User: The target is the putative thymidylate synthase from Methanosarcina acetivorans.

Target sequence: MEDKFEIGRIIRAKNISDAWYRGLNIIWNHGQVITDERGSQIREFMDLMVVIENPYTDRIPEDTAWNEERLEEYAKQLISGENAQDFEYTYGQRLRNWNEEVDQIEYVIEKLQESPTSRRATAVTWIPPVDTKVNEVPCMILDDFKIRDGKVHLTTLFRSHDFGGAYPANLYGLSKLLEYVAGRVGVEPGMITTVSISAHVYDHDWDMVENIVKGIN

Starting minibinder: VTLSEEDLEGLSPAERQRKTHAYIRAVKRMSPEELAENAAKQAAIAARGGRHRRLRRLLANPQALLNLYAQHGDEFDLMEE

Computed backbone of the complex, before any changes:
């Protein structure tokens, strides 16, 4: 009857599809129902870490609604920094032209080329003077790159992470970004780790998630 | 499938979110040909005008809407400027 409030779990997943299914399972079975700022209900698990051992195979979960062409276009925007909507920021814009001043991905590449063992190859999306004044702020906060054991690994922090709708697209795009960085640096791409501070599923996705979770249990 | 300002007017934020999500779900599955056809339909709707510029611009460019959704999940409201 009484479940204790739980925060913090680590999943080691084979690939992106496995990461998604197992993350949904945690959120569904161990998450808490709360009402969000707009009156929708979410099921939320705080501080979910997922280590993805091979993000380059099976990276489009079978049950996702995302079409591969749509994901490929998203990944291009994430990597190139181009933005056809001059009134909306994009993650690519935040990474490649942060505050109209810094290409942080070029910084990451150059840092790792100069100092392969560096602990300083980090890119951030938030611009506090801008973002603290608006309602729609980045969910992905930072991307950190480290070369270890001959591969470049990515750890990414999400303050808020819609596992039902966005996680598959985010990981597809991040796998492409990591491949891009790896190619530029001249090393193999490695693991992706997501840290989702609010890992959640909106009520309009609950039926889908329940069906998925029943199918894997 | 289309979405317009008329479809969303008078709804609570949560109701707008659900309708927007249903539209996004359809767009997520579109082939390049389907997306181009849908964008043309949405551009025609946008050309009629309305009170919400952001809504019209995003609906007329379905891939841009999907990119916004990937960034925010459902943490946005198309009727907010």
């Amino acid at each position: 009857m009484e479940d204790k409030f739980e925060i913090g779990r680590i999943i080691r997943a084979k690939n992106i599809s496995d990461a998604w299914y197992r993350g949904l399972n945690i959120i569904w079975n161990h998450g808490q129902v709360i009402t969000d700022e707009r009156g929708s209900q979410i099921r939320e698990f705080m501080d979910l870490m997922v280590v993805i051992e091979n993000p380059y195979t099976d990276r489009i979960p079978e049950d996702t609604a995302w079409n591969e062409e749509r994901l490929e276009e998203y990944a291009k925007q994430l990597i190139s920094g181009e933005n056809a909507q001059d009134f909306e920021y994009t993650y690519g814009q935040r990474l490649r032209n942060w505050n109209e001043e810094v290409d942080q991905i070029e910084y990451v590449i150059e840092k790792l080329q100069e100092s392969p063992t560096s602990r300083r190859a980090t890119a951030v999306t938030w611009i506090p003077p801008v973002d603290t004044k608006v309602n729609e702020v980045p969910c992905m906060i930072l991307d950190d790159f480290k070369i270890r054991d001959g591969k470049v690994h990515l750890t990414t922090l999400f303050r808020s992470h819609d596992f039902g709708g966005a996680y598959p697209a985010n990981l597809y795009g991040l796998s492409k970004l990591l491949e891009y960085v790896a190619g530029r640096v001249g090393v193999e791409p490695g693991m992706i780790t997501t840290v989702s501070i609010s890992a959640h599923v909106y009520d309009h996705d609950w039926d889908m998630v329940e069906n998925i979770v029943k199918g894997i249990n | 499938v289309t979405l317009s300002e008329e479809d969303l007017e008078g709804l609570s934020p949560a109701e707008r979110q659900r309708k927007t999500h249903a539209y996004i779900r359809a767009v997520k599955r579109m082939s390049p040909e389907e997306l181009a056809e849908n964008a043309a339909k949405q551009a025609a709707i946008a050309a009629r005008g309305g009170r919400h510029r952001r809504l019209r611009r995003l609906l007329a460019n379905p891939q841009a809407l999907l990119n916004l959704y990937a960034q925010h999940g459902d943490e946005f409201d198309l009727m907010e400027e």

Model: All structures and outcomes here come from computation, not from experiment.

User: For the first round, label the binder's Q71I variant as a predicted gain, loss or neutral for binding.

Model: A predicted loss. Q71, in binder helix 4, hydrogen-bonds to the backbone of target Y89 and Y91. Isoleucine still rests against both, but its branched, nonpolar side chain cannot make those bonds and may offer too little in exchange. The starting design remains the baseline.

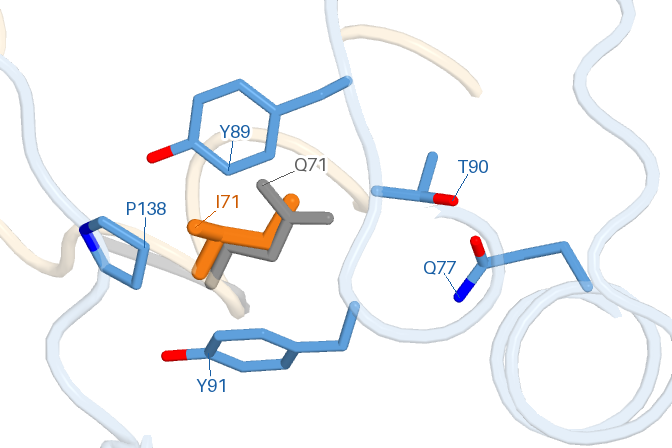
Q71I beside target Y89, T90 and Y91, with the old side chain gray, the new one orange and target residues blue. In every panel, a dashed line is a polar contact in that particular model; the text follows the consensus of the predictions, so the two can differ.

User: If Q17R/E75D were built, would it be expected to beat the baseline?

Model: Most likely, yes. In helix 1, R17 keeps glutamine's contacts with target S40 and Y202 and adds a salt bridge to target D36. The shorter loop residue D75 keeps the salt bridge to target R159, loses a hydrogen bond to S160 and bonds to R38 through its own backbone. Neither swap can be credited alone, and both enter the baseline.

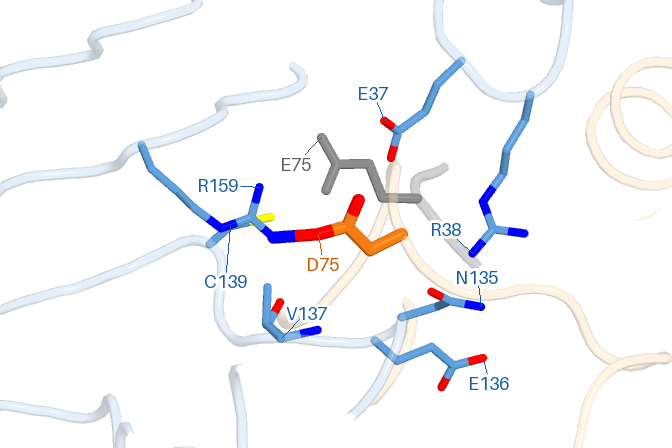
E75D with target E37, R38 and R159.

User: Does A64Y make this a better binder in the predictions?

Model: No, it's about the same. In helix 4, alanine touches target Q85, while tyrosine also reaches F87 and hydrogen-bonds to the E88 backbone. The added contact brings no clear benefit, so alanine stays.

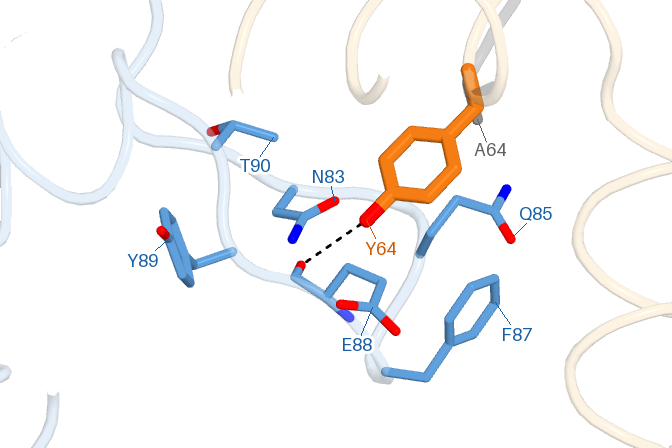
A64Y near target Q85, F87 and E88.

User: In the model, does Y69L/H72L tighten or loosen the complex?

Model: It loosens the modelled complex. In helix 4, Y69 lies against target W66 and G165 and hydrogen-bonds to D162, whereas leucine hardly reaches that surface. Binder H72 bonds to target Y89 and the V137 backbone, while its replacement only touches E136. Losing polar rings probably hurts, though either swap could be responsible. Both are dropped.

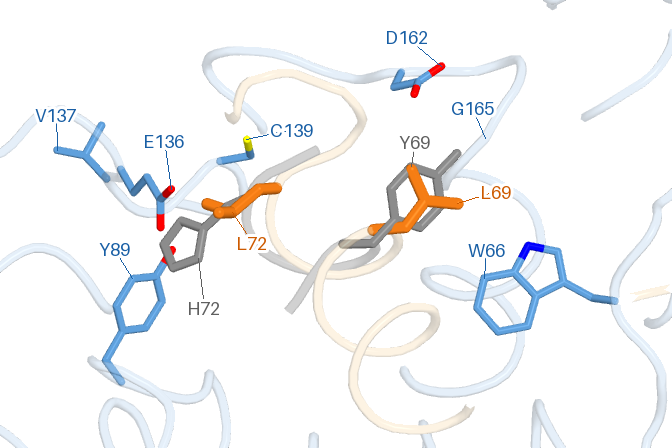
Y69L/H72L among target W66, Y89, E136 and D162.

User: Is Q71H predicted to do anything to binding at all?

Model: Not really, it's neutral. Histidine keeps a hydrogen bond to the backbone of target Y91, gives up the one to Y89 and settles against Y74 and Y89. That looks like an even trade, and the baseline keeps glutamine.

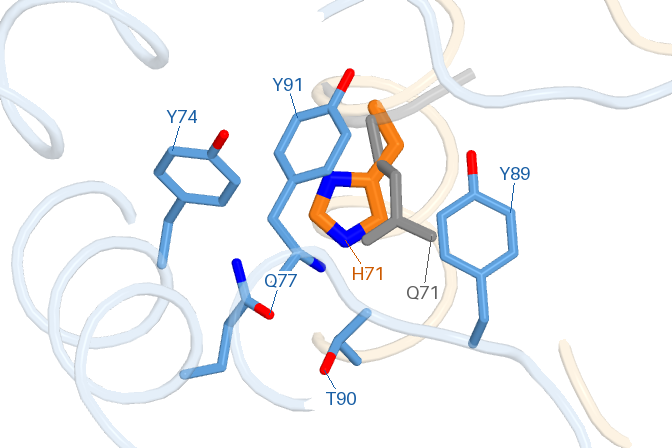
Q71H with target Y74, Y89 and Y91.

User: Is Q63N/D74W expected to reinforce the interaction?

Model: No, it is likely undermined. Shortening Q63 in helix 4 removes its hydrogen bonds to target R70. In the binder's loop, W74 meets target H204 but loses aspartate's bond to S160. The shorter reach or the added bulk could be the cause, and neither swap is kept.

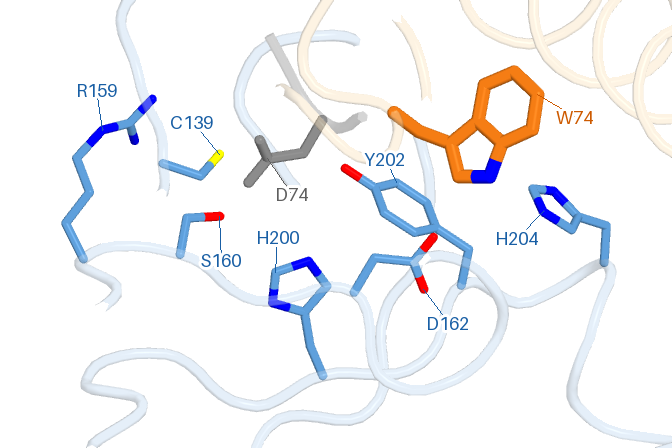
D74W beside target S160, Y202 and H204.

User: How would you label D77H for predicted binding: gain, loss or neutral?

Model: Loss. This loop position keeps its backbone hydrogen bond to target E136, and histidine adds a bond to target R38. Meanwhile, binder P13 and A14 lose contact with target R38 and G39, so the local gain may come at the expense of helix 1. Aspartate stays.

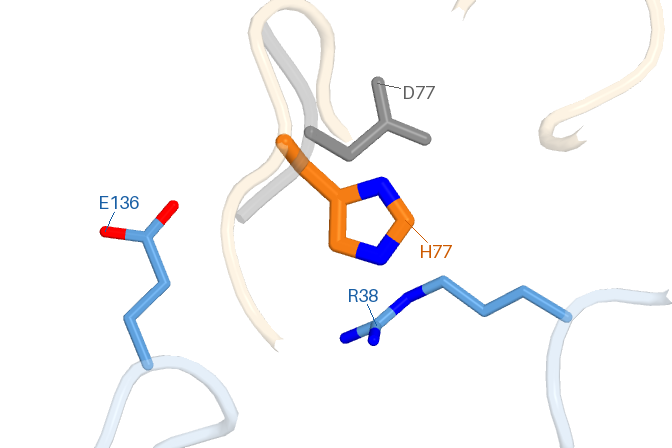
D77H with target R38 and E136.

User: Assuming L58F/Q71F were built, would you predict it to outbind the baseline?

Model: Probably not; they'd be even. In helix 3, F58 touches target F87 just as leucine does. F71 gives up glutamine's side-chain hydrogen bonds but spreads onto target Y89, R94 and P138. A broad ring may compensate where isoleucine cannot, although the paired swap leaves that uncertain. The baseline is unchanged.

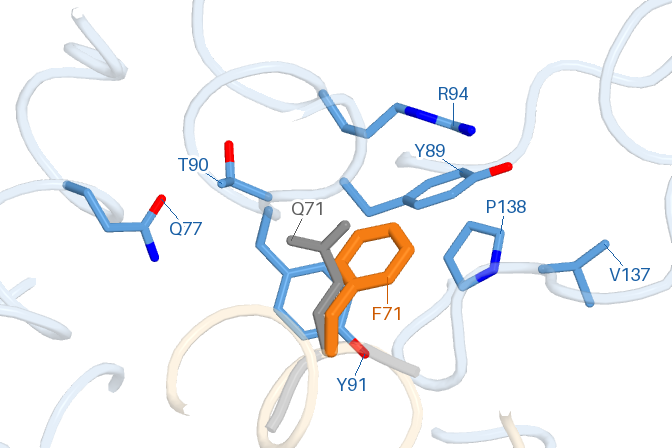
Q71F among target Y89, Y91, R94 and P138.

User: Does K28M make for a better predicted binder?

Model: Yes, it does. In helix 1, methionine keeps lysine's packing against target A65 and W66, though hydrogen bonds to target N67 and G165 disappear. An uncharged side chain plausibly suits this patch because lysine's charge is costly to shield from water. K28M joins the baseline.

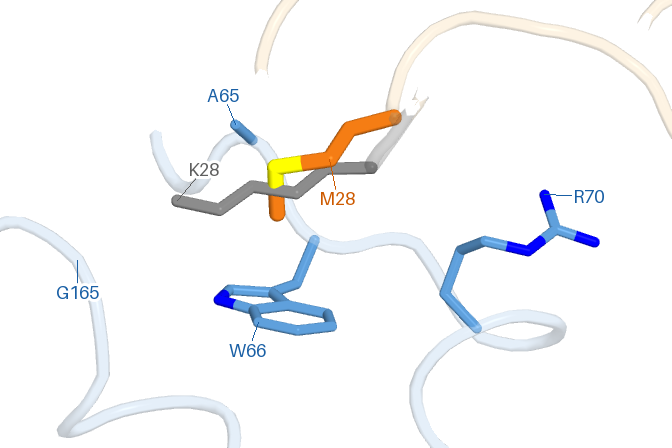
K28M beside target A65, W66 and G165.

User: Does R17V tighten or loosen the computed complex?

Model: Neither; it is essentially unchanged. In this baseline, R17 hydrogen-bonds to target S40 and H204 and pairs with D203, while valine only touches Y202. Those polar contacts appear dispensable, hinting that E75D may matter in the earlier pair. R17 is retained.

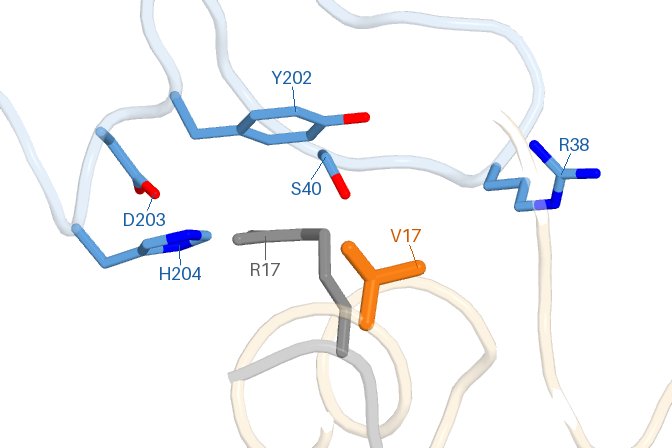
R17V near target S40, Y202, D203 and H204.

User: Does M28Q have any effect on modelled binding?

Model: Not really. Glutamine keeps contact with target A65 but loses W66. Since a polar, uncharged residue does about as well as methionine, the earlier gain may owe more to removing lysine's charge than to hydrophobic packing. M28 stays.

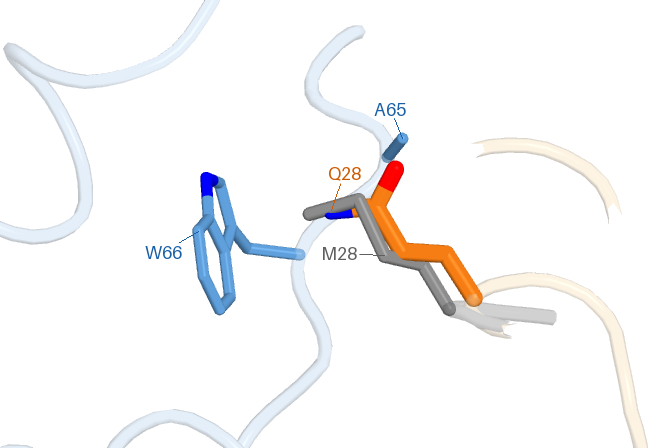
M28Q with target A65 and W66.

User: Is the predicted interaction likely to be reinforced by D74G?

Model: Yes, likely reinforced. Binder D74 touches target Y202 and H204, but its negative charge sits near target D162 and D205. Glycine sheds the side chain and keeps the backbone hydrogen bond to D162. Less repulsion is a reasonable explanation, perhaps helped by glycine's freedom to bend the loop. D74G is carried forward.

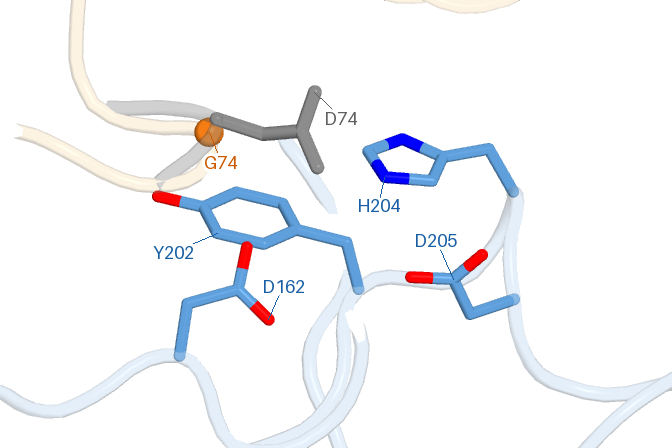
D74G among target D162, Y202, H204 and D205.

User: Label R17Q/L68F as a computed gain, loss or neutral for binding.

Model: A computed loss. Q17 still bonds to target S40 and now touches R38, but it loses Y202, D203 and H204. In helix 4, F68 meets target F87 as leucine does. Valine's tolerance at binder position 17 argues against blaming the lost charge alone; the missing Y202 contact or the larger ring may matter. Both swaps are discarded.

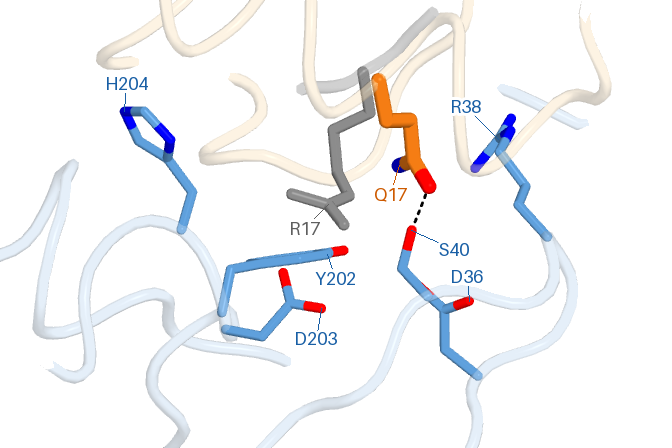
R17Q near target R38, S40, Y202 and D203.

User: If R29A were made, would it be expected to bind better than the baseline?

Model: Probably not; they'd be level. Neither arginine nor alanine at this helix 1 position keeps a consistent contact with the target, which fits the lack of change. The baseline keeps R29.

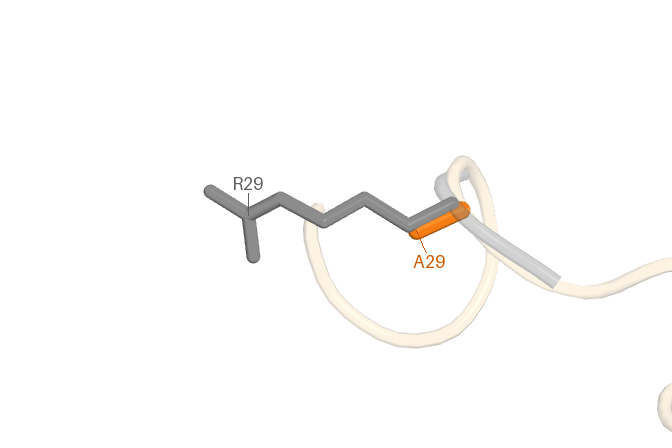
R29A, with no target residue close enough to be drawn.

User: Does G73D improve the binder in the model?

Model: No, it makes it worse. This loop glycine only grazes target D162 and A166. Aspartate pushes in against target C139, H161 and D162 and hydrogen-bonds to S160 and H200. Confining a negative charge beside D162 probably costs more than those bonds return, so glycine stays.

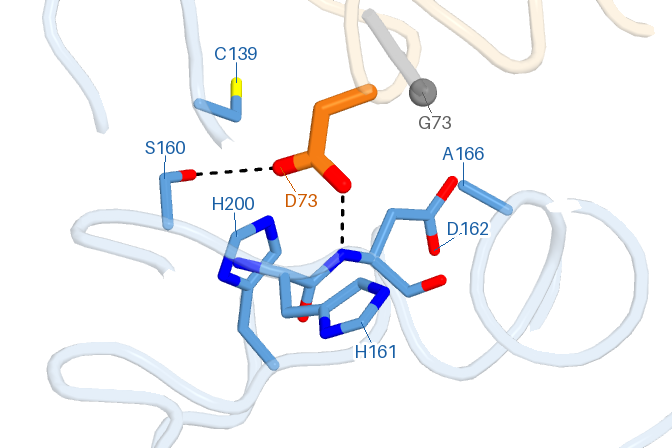
G73D among target C139, S160, D162 and H200.

User: Which design is best overall?

Model: The Q17R/K28M/D74G/E75D variant, which has a confidently modelled interface and is predicted to bind far better than the start.

Its sequence: VTLSEEDLEGLSPAERRRKTHAYIRAVMRMSPEELAENAAKQAAIAARGGRHRRLRRLLANPQALLNLYAQHGGDFDLMEE

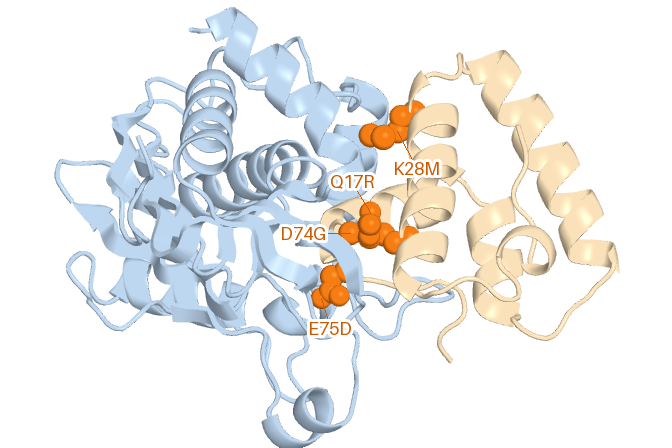
The whole final complex, with the target pale blue, the binder pale orange and side chains that differ from the start as orange spheres.

User: What does this target want from a binder?

Model: The predictions favor helix 4 lying against the target's aromatic W66, Y74, Y89 and Y91. They prefer binder Y69 and H72 to a pair of leucines, and glutamine or a ring to isoleucine at position 71. In the following loop, they favor glycine at 73 and 74, near target D162, and aspartate over histidine at 77. Binder D75 ends up paired with target R38.

In helix 1, they favor uncharged methionine or glutamine at 28, beside target A65, while position 17 accepts arginine or valine, both touching target Y202.

They discourage acidic side chains near target D162 and adding bulk merely to gain contacts, since a swap can add hydrogen bonds and still weaken predicted binding.